# Designing a minibinder against the G233 protein

The target is the G233 protein: MFEIDSQRVMTHDEKLLIQDAVRANKARENFIVIRDPVTNNILQVKRNLVVQTGREFTLRKLFKLPYSSENETLLHNRYVCLFGIGSGGAPVSDPFNPITPTSADTQLNTAVPFRIANTANPMPSEDANFYTDTKVSGSDTQYMKKTFTKVELITDTVKDDYYVKATLTINEKDARGSRISELGLFSAVVPSDNTYNDIKIFSRITFETEPLSAETGKGLIVEYYVYA

The starting minibinder is: MDLSVLNSSEENDSKAVKSLKRLLRRVAQYYQQFPENNSEADFQSLKRYINLANKKFKDSDDPIIKRILKILQELLKELEKLMSQ

Co-folded model of the target and the binder:
């Protein structure tokens, strides 16, 4: 809802102008491409929704407006740098019909861990730097977030296209046996390498359920497009 | 078993046809990997998907949808036979 704290009520024509400007701006919607990592075939293309938290972050970062709980240094160190996956994007009984995200979404509906570690199956040291946001469940440590494989800025002045392409890898070891149907990008405060604090959702996407193999796993490649 | 439906252009495919072709490719790939990949868990996952696809799309008048559902049922029967050996 657009609100102006003003003594003057907007005219009908002024409201339409603002509505048209907002609609035109939203026409450059974000999307993802989900690919088979072996064949590189496109499995799904889905629209992305930058949620309210992500829109707030964008404006605060752009205009250097710290959150009430952060100073300028913490905001400076906050980036969109993590992703999460979940099984709550499509109904269990109808995996072909993802539920459209809403702008008020604050989290994944049913987050799933990328990795689960314990004494019998510790997190390999070569993997540890790519997984974060741990939750302890009994003797298990669940890793709920993963870093990006690649982040590219694309600027095409001929087509007037400006976007970031983030490559998100769900490898053969990740989330084995899970039925994923949602993905989110998250910002975090990154004060030093491999430290991620105060994780906030930026965007959420739902898609038709992708079952991840429990045994033979090949994973998925997700290309996440964020347009300006 | 005739998988030629997968060779046609997807440009004009409906959402339902795209979803069903994706499922068919996944099931066919599992079938082709047998017996090197004979995961019971993966089989049960695919069987669940085939059953849900049939429930959702069984009343469609689209001949392509009917054809894909028939192929999926044939693959399921073959896989059940292989898994029981």
């Amino acid at each position: 809802m657009f609100e102006i704290d003003s003594q003057r009520v907007m005219t009908h024509d002024e409201k339409l102008l603002i509505q048209d400007a907002v609609r035109a701006n939203k026409a450059r919607e974000n999307f993802i491409v989900i690919r088979d990592p072996v064949t590189n075939n496109i499995l799904q293309v889905k629209r992305n929704l930058v949620v309210q938290t992500g829109r707030e972050f964008t404006l605060r970062k752009l205009f250097k407006l710290p959150y009430s709980s952060e100073n300028e240094t913490l905001l400076h160190n906050r980036y969109v740098c993590l992703f999460g996956i979940g099984s709550g994007g499509a109904p269990v009984s109808d995996p072909f019909n993802p539920i459209t995200p809403t702008s008020a979404d604050t989290q994944l509906n049913t987050a799933v861990p990328f990795r689960i570690a314990n004494t019998a199956n510790p997190m390999p040291s070569e993997d540890a730097n790519f997984y974060t946001d741990t939750k302890v469940s009994g003797s298990d440590t669940q890793y709920m977030k993963k870093t990006f494989t690649k982040v590219e800025l694309i600027t095409d002045t001929v087509k007037d296209d400006y976007y970031v392409k983030a490559t998100l890898t769900i490898n053969e070891k990740d989330a084995r046996g899970s039925r994923i149907s949602e993905l989110g990008l998250f910002s975090a405060v990154v004060p030093s390498d491999n430290t991620y604090n105060d994780i906030k959702i930026f965007s959420r996407i739902t898609f038709e359920t992708e079952p991840l193999s429990a045994e033979t796993g090949k994973g998925l490649i997700v290309e996440y497009y964020v347009y300006a | 078993m005739d998988l030629s439906v997968l060779n046609s252009s997807e440009e004009n495919d409906s959402k339902a046809v795209k979803s069903l072709k994706r499922l068919l490719r996944r099931v066919a790939q599992y079938y082709q990997q047998f017996p090197e990949n004979n995961s019971e868990a993966d089989f049960q996952s695919l069987k669940r998907y085939i059953n849900l696809a049939n429930k959702k799309f069984k009343d469609s008048d689209d001949p392509i949808i009917k054809r894909i559902l028939k192929i999926l049922q044939e693959l399921l029967k073959e896989l059940e036979k292989l898994m029981s050996q």

All structures and effects on binding described here are computed, and none has been measured in an experiment.

## Helix 2 and the target's Phe96 loop

The first variant combines L23N and A53E, and is predicted to bind far worse than the starting design, our baseline. Binder Ala53, in helix 2, packs against target Phe96, which Leu23 in helix 1 just grazes. The variant has no reliable pose to inspect. Putting an amide and a carboxylate beside an aromatic ring plausibly spoils a hydrophobic patch, but the two effects cannot be separated.

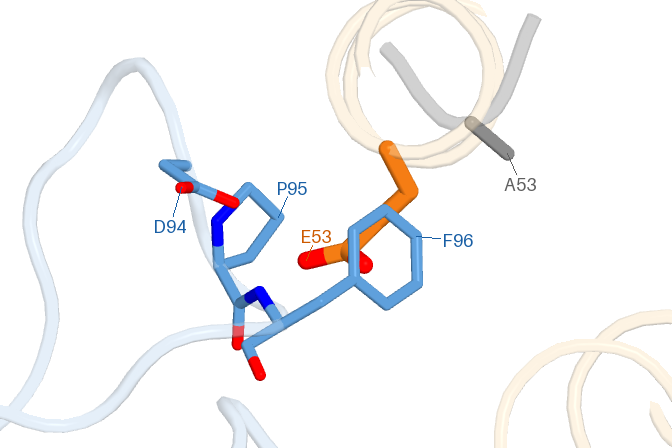
A53E overlaid on the earlier pose near target Asp94, Pro95 and Phe96, with the old side chain gray, the new one orange and target residues blue. In every panel, a dashed line is a polar contact in that particular model; the text goes by what most predictions agree on, which may be fewer bonds.

Variant K56D is predicted to be strongly affinity-lowering. Lys56, further along helix 2, lies against target Asp94 and Phe96 and forms a salt bridge with Asp94. No dependable complex emerges with aspartate, which presumably turns that attraction into repulsion and lacks lysine's long aliphatic stem.

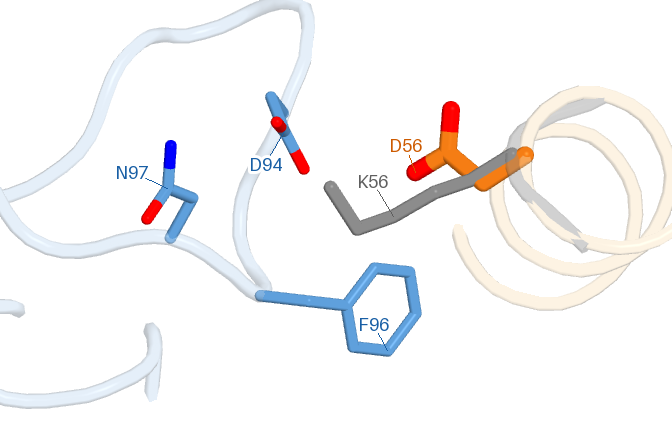
K56D overlaid on the earlier pose, beside target Asp94, Phe96 and Asn97.

The model suggests that Y49A leaves affinity much lower than before. The helix 2 residue Tyr49 spans two target segments, packing on Pro95, Thr209 and Pro211 and hydrogen bonding to the Thr209 backbone. The variant's placement is uncertain, but a methyl group could hardly cover the same surface.

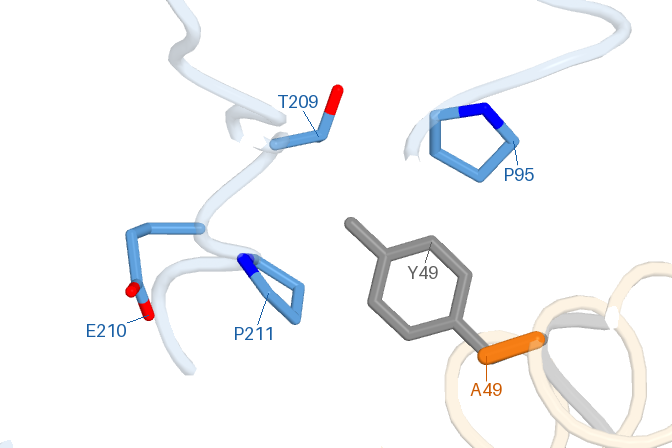
Y49A overlaid on the earlier pose, among target Pro95, Thr209, Glu210 and Pro211.

Together, S39N and Y49H appear in the prediction to compromise binding severely, and leave no trustworthy pose. In the baseline, the binder's loop residue Ser39 packs against and hydrogen bonds to target Glu215. Histidine keeps a ring at position 49, though a smaller, more polar one that may suit the prolines poorly. Either substitution could be responsible.

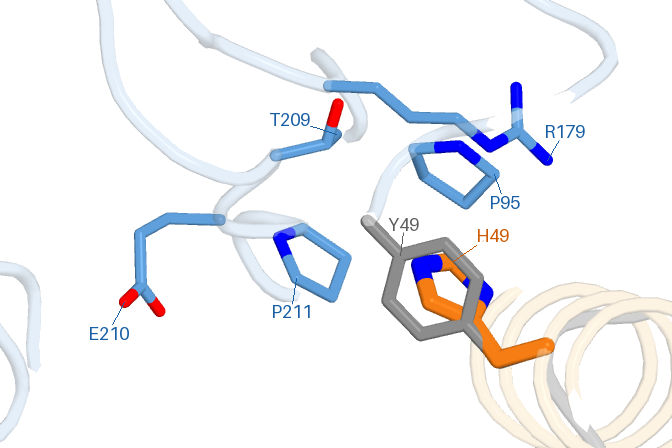
Y49H overlaid on the earlier pose, with target Pro95, Arg179, Thr209 and Pro211.

The L52M variant loses a great deal of predicted affinity. Leu52 in helix 2 rests on target Ser93 and Pro95, and with methionine the binder no longer docks convincingly. Both side chains are hydrophobic, so perhaps leucine's branched shape matters, although the contacts do not explain a loss this large.

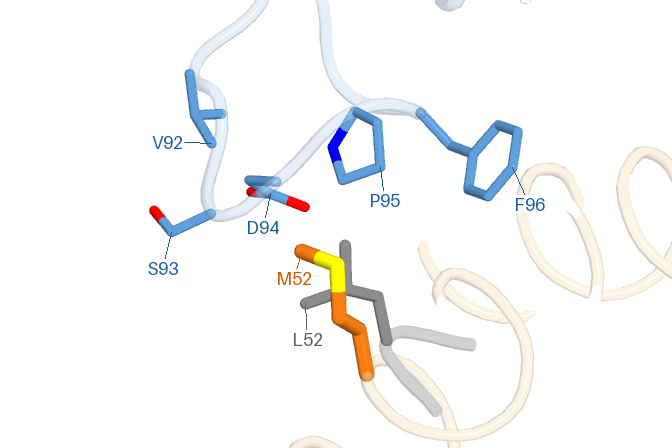
L52M beside the target loop from Val92 to Phe96.

## Helix 1 and the N-terminal loop

The computed effect of Q29E is highly unfavorable for binding. Gln29 in helix 1 hydrogen bonds to target Lys218, and the variant cannot be placed with confidence. Glutamate might be expected to pair well with lysine, so the old contact offers no explanation. Repulsion from nearby target Asp36 is one possibility.

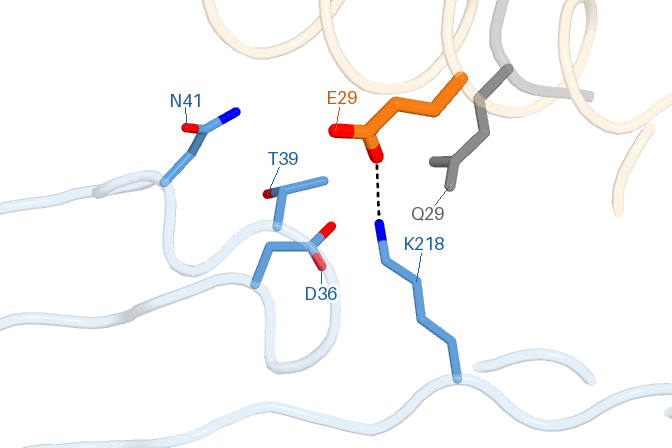
Q29E with target Asp36, Thr39, Asn41 and Lys218.

With S8E and E10M, predicted binding is better than the baseline's. Both positions lie in the binder's N-terminal loop, and neither makes steady contact with the target before or after. Elsewhere, binder Arg26 and Asp42 gain packing on target Leu212, and Asp42 gains a hydrogen bond to Thr216. Binder Arg22 stops packing on target Leu43, and Ser39 lets go of Glu215. The benefit seems indirect and cannot be assigned to either substitution. Both enter the baseline.

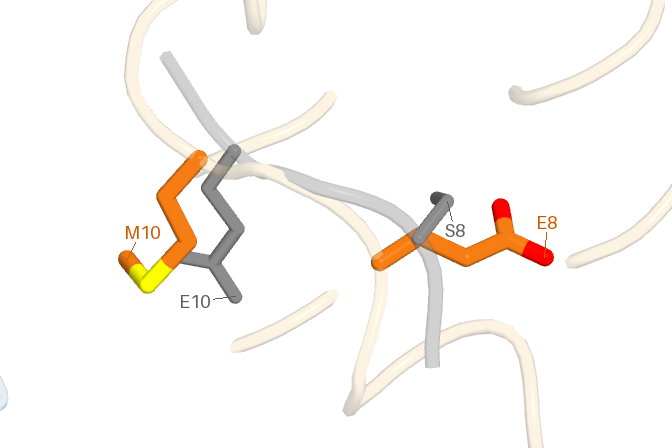
S8E and E10M, with no target residue close enough to be drawn.

## Around target residues 208 to 216 and Arg179

Variant D42E comes out as strongly affinity-lowering in the prediction. In the new baseline, Asp42 of helix 2 forms a salt bridge with target Arg179, packs on Leu212 and Thr216, and hydrogen bonds to Ser213 and Thr216. Glutamate gives no reliable pose. Since the charge is unchanged, the extra methylene probably pushes the carboxylate out of register with these partners.

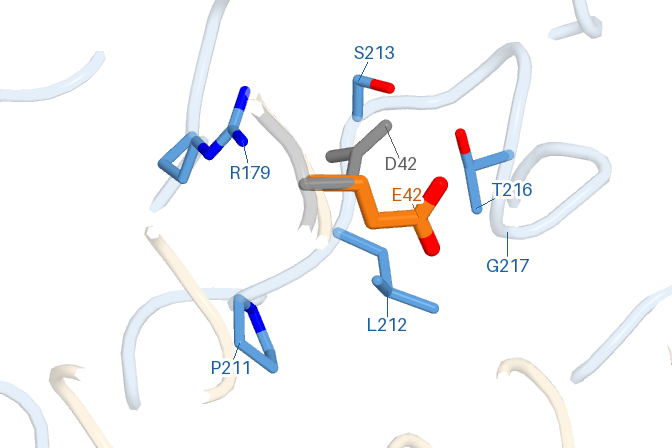
D42E overlaid on the earlier pose, near target Arg179, Leu212, Ser213 and Thr216.

The model suggests that R22M with S39T leaves affinity far below the baseline's, with the binding mode unresolved. Arg22 in helix 1 packs on target Gln44 and Glu208 and forms a salt bridge with the latter, which methionine cannot do. Binder Ser39 now only brushes Thr216. The lost charge is the more obvious suspect, but this pair does not isolate it.

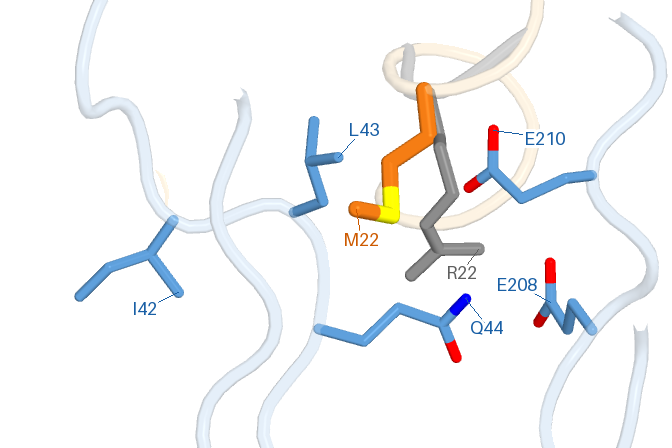
R22M overlaid on the earlier pose, near target Leu43, Gln44, Glu208 and Glu210.

Q33N with Y49F appears to compromise modelled binding. Gln33 in helix 1 hydrogen bonds to the backbone of target Thr216, whereas the shorter asparagine finds no steady partner. Phe49 keeps tyrosine's packing on Pro95, Thr209 and Pro211, and the baseline tyrosine already lacks its original hydrogen bond. The pose shifts: binder Ser39 regains Glu215, Arg26 and Asp42 leave Leu212, and Ser45 loses its hydrogen bond to the Pro211 backbone. A six-membered ring seems enough to keep the local packing, but either substitution could account for the decline.

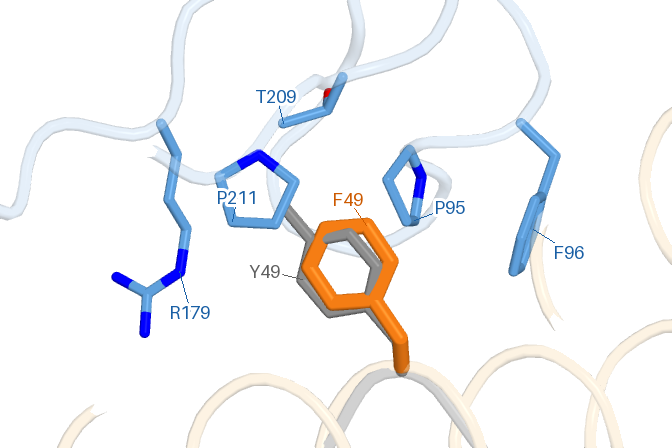
Y49F with the old binder overlaid on the new pose, near target Pro95, Thr209 and Pro211.

The S45E variant gains predicted affinity. Ser45 in helix 2 hydrogen bonds to target Arg179 and the backbone of Pro211. Glutamate packs against both and forms a salt bridge with Arg179, so a longer, acidic side chain seems to complement this site better. Binder Ser39 also recovers its contacts with Glu215, while Arg26 and Asp42 lose their packing on Leu212, and Leu46 its packing on Pro211. S45E is carried forward.

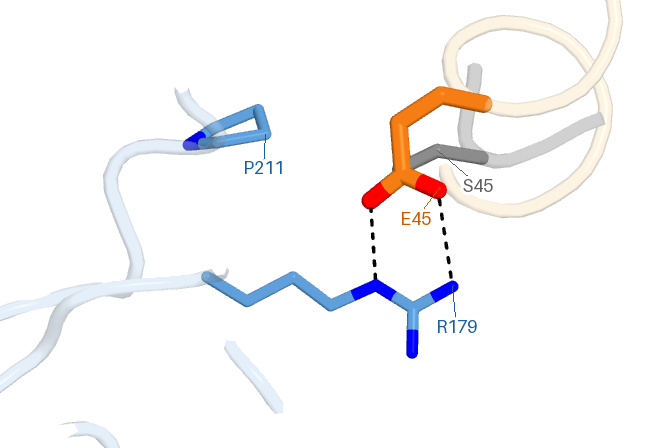
S45E beside target Arg179 and Pro211.

## Along helix 2 and the binder's N-terminal end

The computed effect of F57V is unfavorable for binding. Phe57 in helix 2 packs against target Phe96, while valine makes no steady contact, and binder Lys56 also comes off that ring. Valine is hydrophobic too, but probably too short to reach.

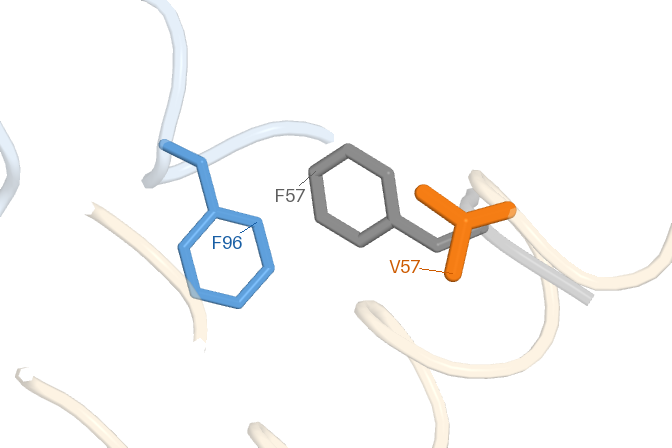
F57V next to target Phe96.

Set against the baseline, R48Q is predicted to bind worse. Arg48 in helix 2 hydrogen bonds to the backbone of target Val92 and packs on Arg179, despite their like charges. Glutamine removes that repulsion and hydrogen bonds to Arg179, but gives up the packing and the link to Val92. Arginine's reach apparently outweighs its electrostatic cost.

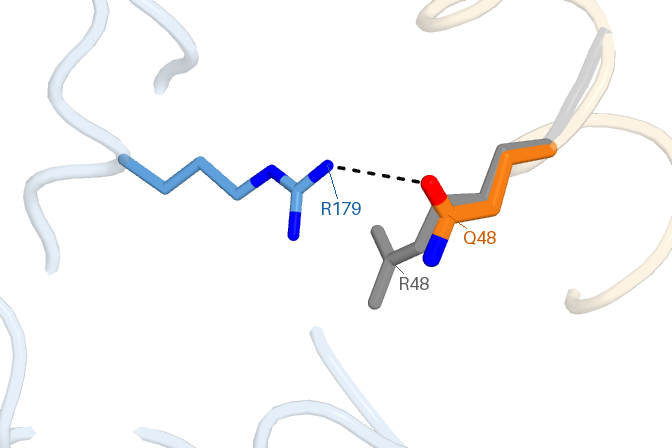
R48Q with the old binder overlaid on the new pose, beside target Arg179.

Variant N7D is predicted to be affinity-preserving. Neither side chain at this N-terminal loop position makes steady contact with the target, which fits the indifference to added charge. The baseline keeps Asn7.

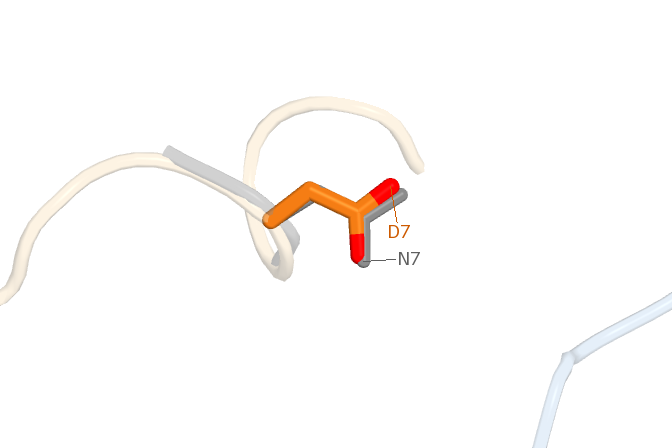
N7D with the old binder overlaid on the new pose and no target residue within drawing range.

The model suggests that K15T leaves affinity about where it was. Lys15 in helix 1 only skims target Phe96 and Asn97, and threonine has no lasting contact. So glancing an interaction probably contributes little, and the baseline is unchanged.

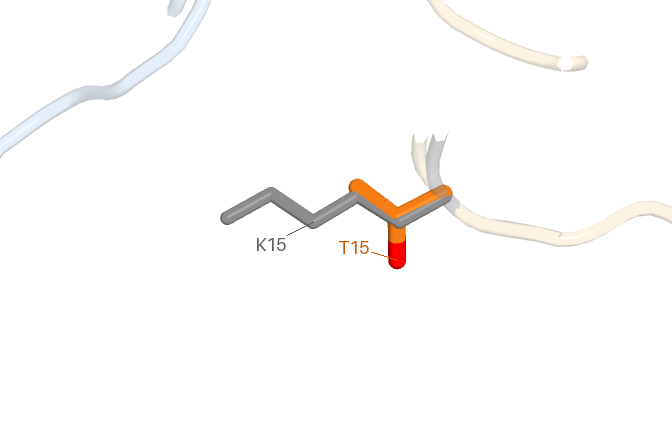
K15T with the old binder overlaid on the new pose and no target residue near enough to show.

E8S together with E45Y appears to compromise predicted binding badly, and no convincing pose remains. E8S restores the original serine at a loop position with no steady target contact. E45Y replaces the glutamate that packs on target Pro211 and pairs with Arg179 with a bulky, neutral ring. Losing the salt bridge and crowding the site could explain the result, but position 8 belonged to an earlier favorable pair and may contribute.

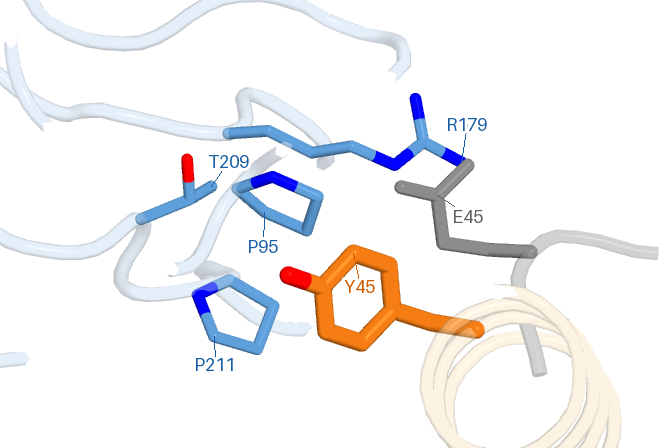
E45Y among target Pro95, Arg179, Thr209 and Pro211.

The F57W variant gains affinity in the model. Tryptophan packs on target Phe96 as phenylalanine does, and binder Ser19 in helix 1 now packs there too. Lys56 loses its contact with the ring, as it does in F57V, so that change does not distinguish the outcomes. The order of valine, phenylalanine and tryptophan suggests that more aromatic surface at position 57 helps. F57W joins the baseline.

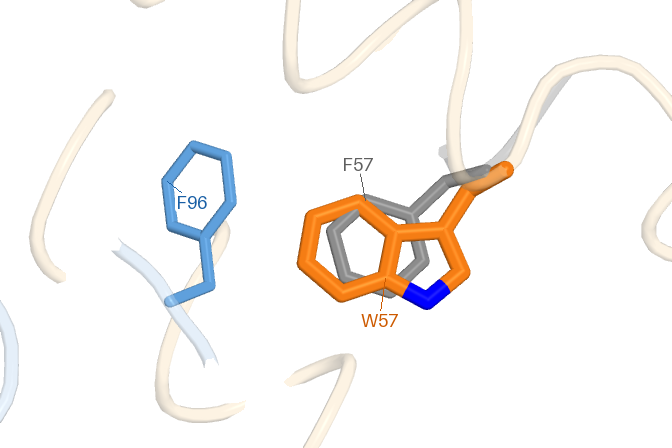
F57W next to target Phe96.

## The contacts with target Glu210 and Glu215

The computed effect of R26S with A41I is unfavorable for binding. Arg26 in helix 1 forms a salt bridge with target Glu210 and packs on Pro211, and serine keeps neither contact. Position 41 in helix 2 packs on Glu215 as either alanine or isoleucine. The pose shifts, with binder Arg22 picking up Glu210 and Asp42 losing its hydrogen bond to Thr216. Binder Ser9 meets target His12, and the binder's Asp13 approaches the target's like-charged Asp13. Removing the arginine is a plausible cause, though the bulkier isoleucine may share in it.

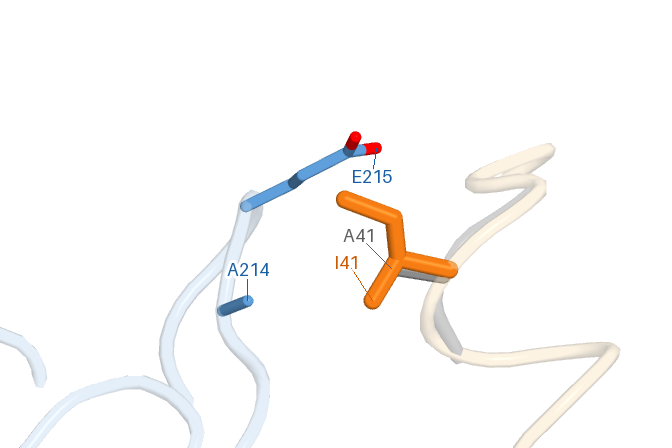
A41I with the old binder overlaid on the new pose, beside target Ala214 and Glu215.

## The complex as a whole

The best design carries S8E, E10M, S45E and F57W. It has a confidently modelled interface and is predicted to bind far better than the starting design.

Its sequence is: MDLSVLNESMENDSKAVKSLKRLLRRVAQYYQQFPENNSEADFQELKRYINLANKKWKDSDDPIIKRILKILQELLKELEKLMSQ

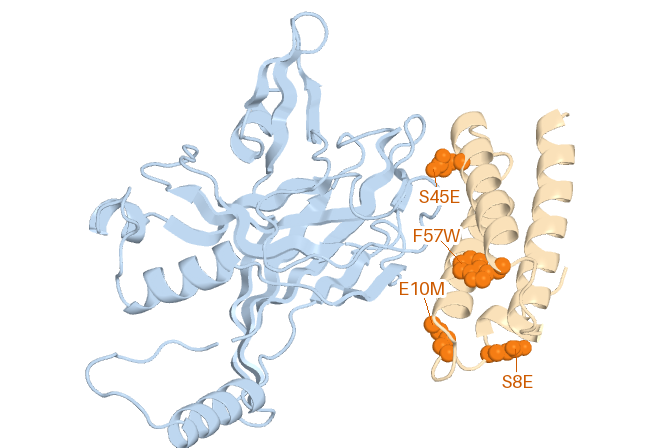
The final complex, with the target pale blue, the binder pale orange and the side chains that differ from the start as orange spheres.

## What the target wants from a binder

The predictions favor hydrophobic cover for the target's Pro95 and Phe96. Binder position 57 does best with a large aromatic, 52 with leucine, and 49 with a ring such as tyrosine's that spans Pro95 and Pro211. Leu23 and Ala53 complete the patch, though they are only tested together.

Around this patch, the predictions favor matched charges of the right length: Lys56 for target Asp94, Glu45 for Arg179, and the short Asp42 for hydrogen bonds to Ser213 and Thr216. Arg48 is preferred to glutamine, probably for its reach, and neutral Gln29 to glutamate. Arg22 and Arg26 face target Glu208 and Glu210 and look worth keeping, though that evidence comes from paired substitutions.

The changes to avoid, on these predictions, are shrinking the aromatics, adding polar groups against Phe96, reversing the charge at 56, and assuming that conservative swaps at 42 or 52 are harmless. Binder positions 7 and 15 tolerate the substitutions tried, while the Glu8 and Met10 pair is favored for reasons the contacts leave unexplained.